The target is mRNA interferase: MKKGDVYEVFLDPTLGSEQSGRRPAVIISGDLANTNLNTVIVVPFTTKLKKYHNNLILNPNKKNGLSKKSEAMPIHIRSLAKERLKVKIGTLTVSEMNKIIDGLEKIIKY

The starting antibody Fv, with each chain numbered sequentially: VH: QVQLVQSGAEVKKPGASVKVSCKASGYTGAVLIYHWVRQAPGQGLEWMGRILWVISLIKYAPRLQDRVTMTRDTSTSTVYMELSSLRSEDTAVYYCARLNILHPEKGDVWGQGTTVTVSS VL: DVVMTQSPLSLPVTLGQPASISCKSSQSFDSEEDLEYFNWFQQRPGQSPRRLIYKVSNRLSGVPDRFSGSGSGTDFTLKISRVEAEDVGVYYCMQALENPDTFGQGTRLEIK

Predicted structure:
């Protein structure tokens, strides 16, 4: 499990307004933490496009492994147990990862 | 009702370090941002940096980035700011503030401030 | 760094009279997205700061409606329609458009 890997993950069980269900997510945690901890930190995708400003929207391709046009949802960032990450389906580019981090940075500013 | 309780006042000598704590009581949601702001005596506000609670995603003010370290401890609901190589100009009240990005209209929560005095 | 310049720096006001504080930014807020990063703060004597207004003109919960904010580009204004004794304190404009976040110098509001 490495930073930038896209996995099919199970998000259930959830609490409150947490995004739920089985869906793709990208690992954003660093490889030291990914190797040494029982958890990883992910940003999930949705196919129910919200088109929020600054969110990355990706068309499916061979590299990313997505099956449909999808929106990365930094506001739903979550720590997950590794057992919830089922199958690696692809990888994002460095540029795509940078867009997700930049989007997260914008929503956490004053 | 959420409160941020900061550690007590500190007196330090030049060249030392100080580590200020900021503990949240009550609700601790997942999408929380902690900011550190300081205020020298008789002066205005200076932003020092921020940390995202769920991960250690940090941004420091460039002027301080070589001397400041922000960390968090999820088991105690506490964030920390450590400032090294202290100088007399670092004498200030240090505040932590917490934002919930899902509800910006509800405002921010501020700690009571921690006075740090740097003197020989 | 983006410089936020307030005027006046000292503002003595008679109770019940209006007050107006100007803030000028060295960098323009050119889009509606940019305006998300302009804030006003209040610091009462002996207290921690608090945010009063976000996104130029939106009052936070619990802020009285006698406070209003306006502006665009480089010029922003905080107005108090009728000053009350509890309004004494220092007011700061603040930008988070560019790193680092920066505050204005502060405007000290006092009852004369």

Every structure and binding effect described here is a computed prediction, and none has been measured.

The first candidate carries heavy I33V, and the calculation strongly favors it over the starting design. This CDR-H1 position rests against Ile108, in a helix of the target, and the valine keeps that contact despite being one carbon smaller. The new interaction appears on the other chain, where light Asn39 gains a hydrogen bond to the backbone of Tyr110, the target's last residue. The smaller side chain may let the antibody settle more closely around this end of the target. The candidate becomes the parent, the design on which new swaps are made and against which they are judged.

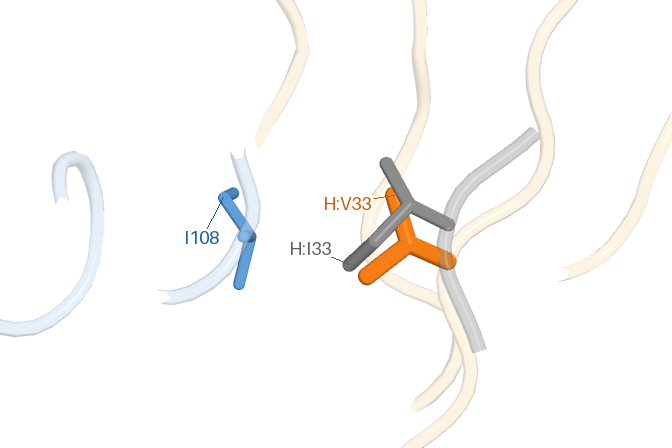
Heavy I33V beside target Ile108, with the old side chain in gray, the new one in orange and the target in blue. Dashes in these pictures mark polar contacts in a single prediction; the text counts only contacts that most of the models share.

Light A96W, in CDR-L3, makes the antibody far less likely to bind, by the model. In the parent, the alanine lies against target Tyr110 while its backbone forms a hydrogen bond with target Lys109. With tryptophan there, the model cannot place the antibody reliably, so there are no new contacts to inspect. A reasonable guess is that a space suited to a methyl group cannot take a double ring. The alanine stays.

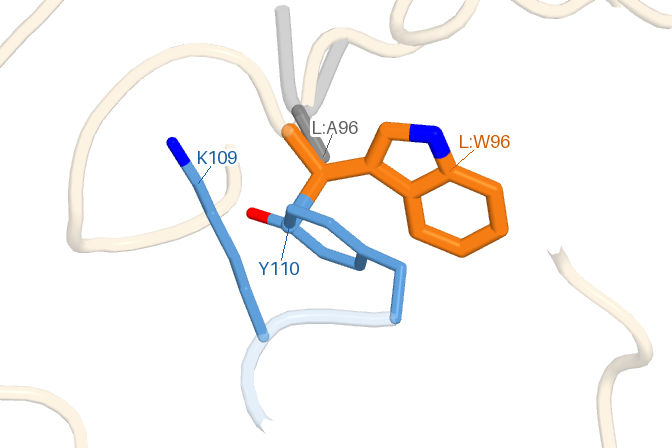
Light A96W with target Lys109 and Tyr110.

The next candidate combines heavy I101F, heavy H103Y and light Y37W, and it is strongly disfavored by the calculation. In the parent's CDR-H3, heavy Ile101 nestles among target Ile75, Ile107 and Ile108, while heavy His103 only grazes target Ser17. Light Tyr37, in CDR-L1, leans on target Lys109 and hydrogen-bonds to the backbone of target Lys106.

All three swaps add bulk, and no dependable arrangement of the complex emerges. Crowding is plausible, but it cannot be pinned on any one swap. None is carried forward.

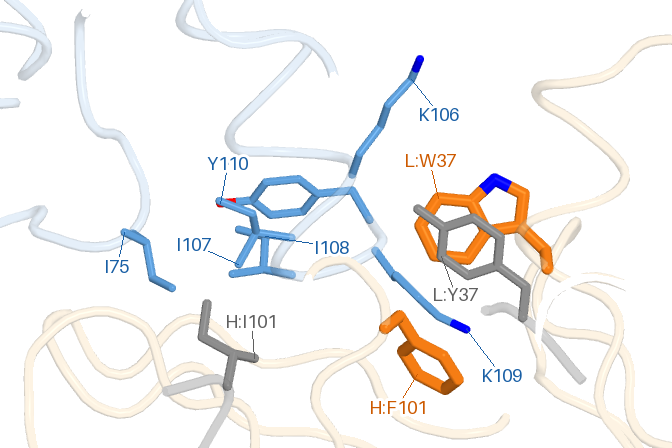
Light Y37W and heavy I101F with target Ile75 and the stretch from Lys106 to Tyr110.

With light M94Q, in CDR-L3, the model rates binding as less likely. Methionine sits against target Tyr110, whereas glutamine makes only glancing contact. The two are similar in length, but a polar amide is probably a poorer neighbor for the aromatic ring than methionine's greasy, sulfur-containing chain. Heavy Arg50 picks up a hydrogen bond to the backbone of target Glu105, apparently too little to compensate, and the parent keeps its methionine.

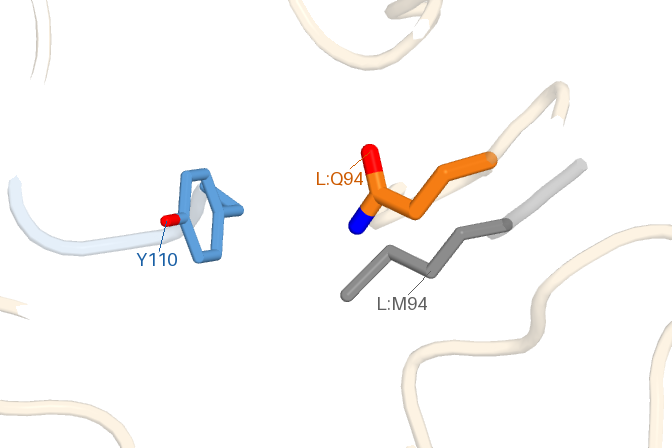
Light M94Q next to target Tyr110.

Heavy Y27F, L52I and L102I arrive together, and the calculation disfavors the set by a wide margin. Heavy Tyr27, in CDR-H1, has no lasting contact with the target in the parent. Heavy Leu52, in CDR-H2, lies across target Leu104 and Ile108, and heavy Leu102, in CDR-H3, meets target Ile75.

The swaps look conservative, yet the model finds no trustworthy fit for the candidate. Isoleucine branches closer to the backbone than leucine does, which could matter at a snug hydrophobic contact, though the three effects cannot be separated. The parent is unchanged.

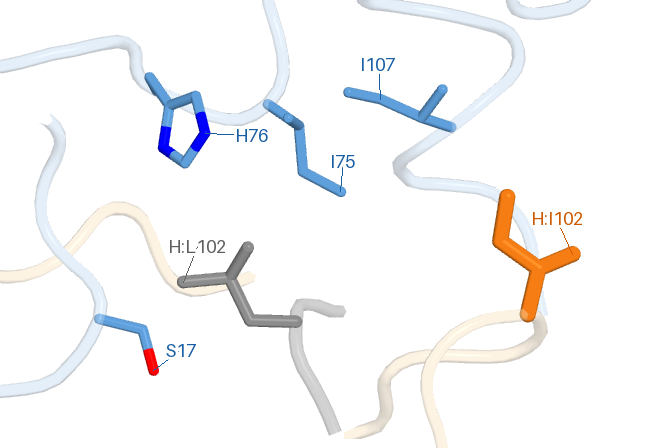
Heavy L102I, laid onto the parent's pose, near target Ser17, Ile75, His76 and Ile107.

Heavy V31H, in CDR-H1, gives a candidate that is more likely to bind, by the model. Valine offers only a nonpolar contact with target Ile77. Histidine instead hydrogen-bonds to the backbone of target Ile75 and Ile77. Loops often leave backbone groups free to pair, so a polar side chain can suit this spot even though the target's residues are hydrophobic.

Elsewhere, heavy Leu57 gains a contact with the target's Ile101, and heavy Leu52 loses its contact with target Leu104. This candidate becomes the parent, with both heavy Val33 and His31.

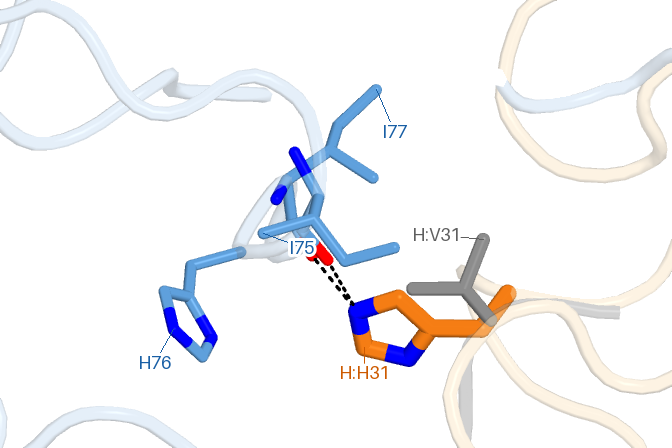
Heavy V31H alongside target Ile75, His76 and Ile77.

On its own, heavy L52Y is heavily disfavored by the calculation. The parent's leucine presses against Ile108 on the target helix, and with tyrosine the antibody's position becomes uncertain. A longer, rigid ring tipped with a hydroxyl may simply not fit against this nonpolar surface. Leucine is retained.

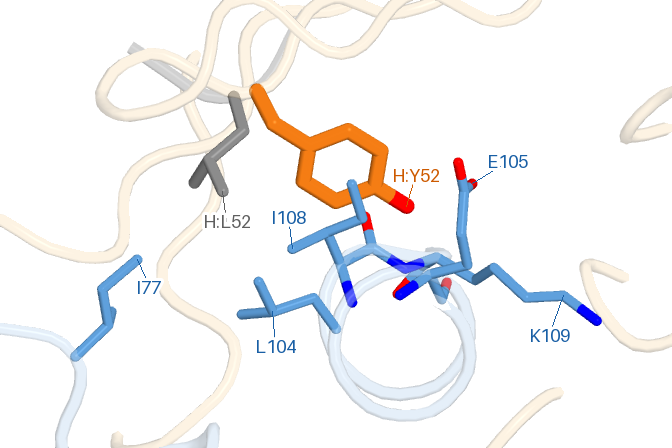
Heavy L52Y, overlaid on the parent's pose, with target Ile77, Leu104, Glu105, Ile108 and Lys109.

Combining heavy A30W, heavy L52A and light L97Y leaves the antibody much less likely to bind, according to the model. In the parent, heavy Ala30 of CDR-H1 just brushes target Ile77 and Arg78, heavy Leu52 covers target Ile108, and the backbone of light Leu97 in CDR-L3 hydrogen-bonds to target Lys109.

The candidate yields no reliable structure and is set aside. Either new ring could clash, or the alanine could leave a gap. Isoleucine, tyrosine and alanine at heavy 52 have now all appeared in strongly disfavored candidates, which suggests that leucine's shape matters, although only tyrosine has been tested alone.

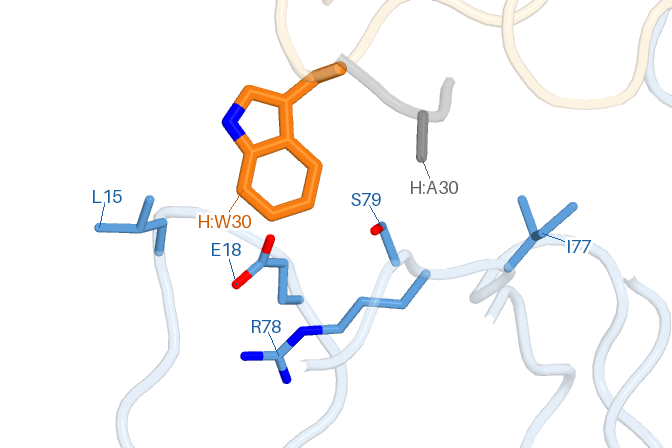
Heavy A30W, placed on the parent's pose, among target Leu15, Glu18, Ile77, Arg78 and Ser79.

Another candidate brings in heavy A30D, heavy L99R and light E36R, a combination the calculation favors. Heavy Arg99, in CDR-H3, keeps the contact that leucine makes with target Tyr110 and adds hydrogen bonds to the backbone of target Ile107 and Lys109. Light Arg36, in CDR-L1, bonds to the backbone of the same residues, whereas the glutamate only skims target Tyr110. Arginine may suit this site because the end of a helix exposes carbonyl oxygens and the target's negatively charged C-terminus is close by.

Heavy Asp30 makes fuller contact than alanine, lying against target Arg78 and Ser79 and hydrogen-bonding to the serine's backbone, though it also brings a negative charge near target Glu18. Among other shifts, heavy Leu52 regains target Leu104, and heavy His31 loses its bond to target Ile75. No single swap can take the credit, and all three pass into the new parent.

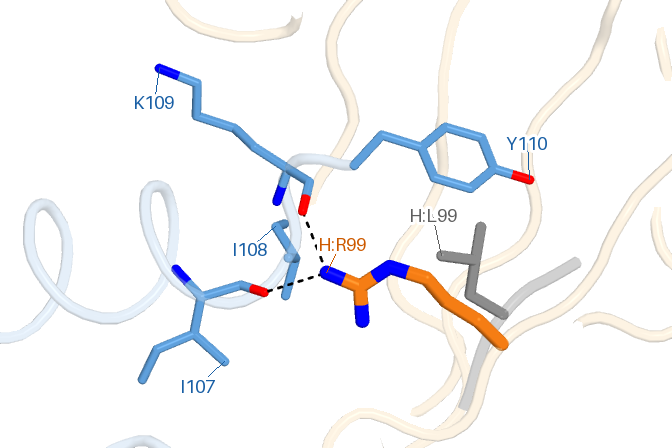
Heavy L99R with target Ile107, Ile108, Lys109 and Tyr110.

By the model, heavy H31W makes binding far less likely. The parent's histidine touches target Glu18 and hydrogen-bonds to the backbone of target Ile77. Tryptophan spreads across target Ile75, His76 and Ile77 but does not make that bond. Next door, heavy Asp30 loses its hold on target Arg78 and Ser79, including the hydrogen bond. The large ring seems to gain surface contact at the expense of polar interactions, so histidine stays.

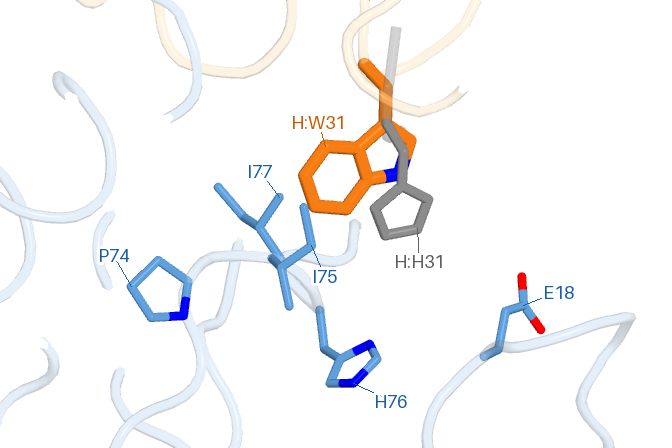
Heavy H31W with target Glu18 and the stretch from Pro74 to Ile77.

At the same position, heavy H31L is disfavored by the calculation. Leucine rests on target Ile77, much as the original valine does, and its side chain cannot form a hydrogen bond. Heavy Asp30 loses its close fit against target Arg78 and Ser79 but keeps its bond to the serine's backbone, which may be why the penalty is smaller than with tryptophan. A new salt bridge from heavy Lys59 to target Glu105 does not rescue the candidate, and the parent stands.

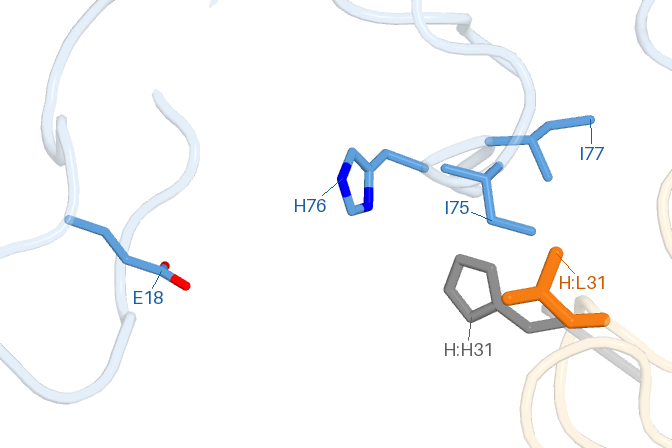
Heavy H31L near target Glu18, Ile75, His76 and Ile77.

Light E33D, in CDR-L1, is neither favored nor disfavored by the calculation. Glutamate lies against His53 in a target loop, and the shorter aspartate keeps both that contact and the negative charge while adding a hydrogen bond to the histidine. Either acid appears to serve, and an extra hydrogen bond in a modelled structure need not improve the design. The parent keeps glutamate.

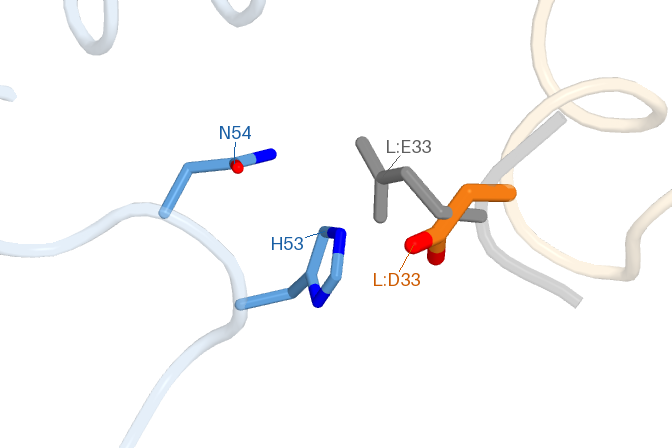
Light E33D beside target His53 and Asn54.

A candidate with light Y37L is about as likely to bind as the parent, by the model. Leucine still contacts target Lys109 but gives up tyrosine's hydrogen bond to the backbone of target Lys106. The bonds from light Arg36 to target Ile107 and from light Ala96 to target Lys109 also disappear, as does the contact between heavy Arg50 and that lysine. The contacts do not explain why these losses cost so little. The swap is not adopted.

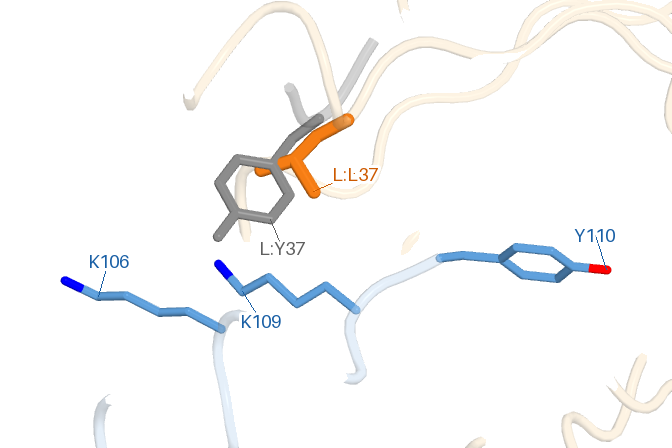
Light Y37L with target Lys106, Lys109 and Tyr110.

Heavy H31Q leaves the modelled likelihood of binding essentially unchanged. Glutamine loses histidine's contact with target Glu18 but preserves the hydrogen bond to the backbone of target Ile77. That bond is probably what counts here, since histidine and glutamine both make it, while valine, leucine and tryptophan lack it and fare worse than histidine. The parent remains as it is.

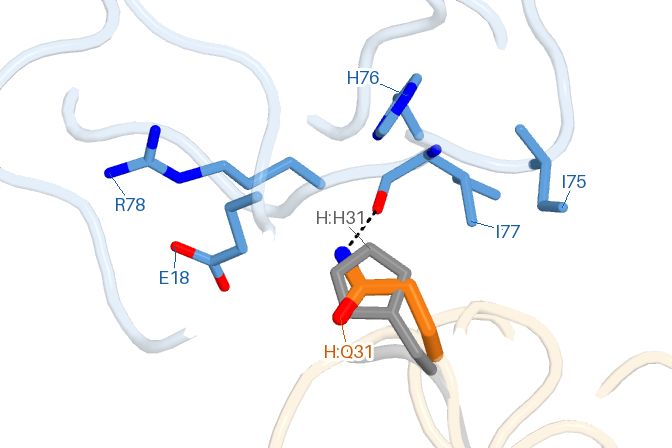
Heavy H31Q with target Glu18 and the stretch from Ile75 to Arg78.

The top-ranked design in the series carries heavy A30D, V31H, I33V and L99R together with light E36R. The calculation strongly favors it over the starting design and is confident about its interface.

Its sequence: VH: QVQLVQSGAEVKKPGASVKVSCKASGYTGDHLVYHWVRQAPGQGLEWMGRILWVISLIKYAPRLQDRVTMTRDTSTSTVYMELSSLRSEDTAVYYCARRNILHPEKGDVWGQGTTVTVSS VL: DVVMTQSPLSLPVTLGQPASISCKSSQSFDSEEDLRYFNWFQQRPGQSPRRLIYKVSNRLSGVPDRFSGSGSGTDFTLKISRVEAEDVGVYYCMQALENPDTFGQGTRLEIK

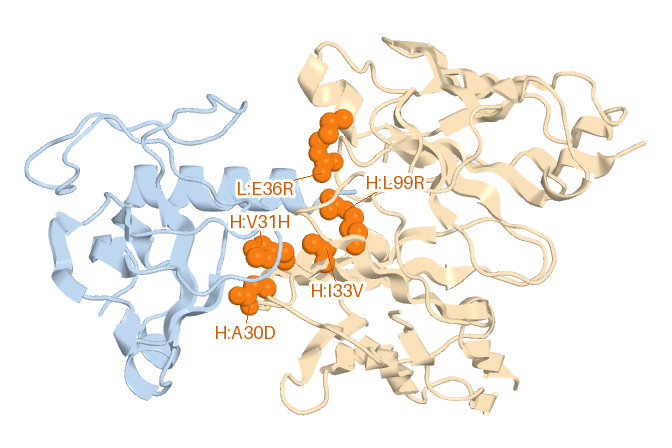
The whole final complex, with the target in pale blue, the antibody in pale orange and the side chains that differ from the start as orange spheres.

Against this target, the predictions favor a binder that closely surrounds the C-terminal Tyr110 and pairs with the backbone leading up to it. Heavy His35 and Asp108 and light Phe41, Arg51, Met94 and Ala96 line the tyrosine, with methionine preferred to glutamine at light 94 and alanine far preferred to tryptophan at light 96. Arginines at heavy 99 and light 36 reach the backbone of target Ile107 and Lys109, and they are favored as a group with heavy Asp30.

Over the hydrophobic surface formed by target Ile75, Leu104, Ile107 and Ile108, the predictions favor aliphatic side chains of moderate size: valine at heavy 33, along with the existing heavy Leu52, Ile101 and Leu102. At heavy 31, they favor a polar side chain, histidine or glutamine, that can hydrogen-bond to the backbone of target Ile77. Light 33 and light 37 are more forgiving, accepting aspartate and leucine respectively. The clearest thing to avoid is added aromatic bulk at the interface, since every candidate that introduces a tryptophan or tyrosine is strongly disfavored by the calculation.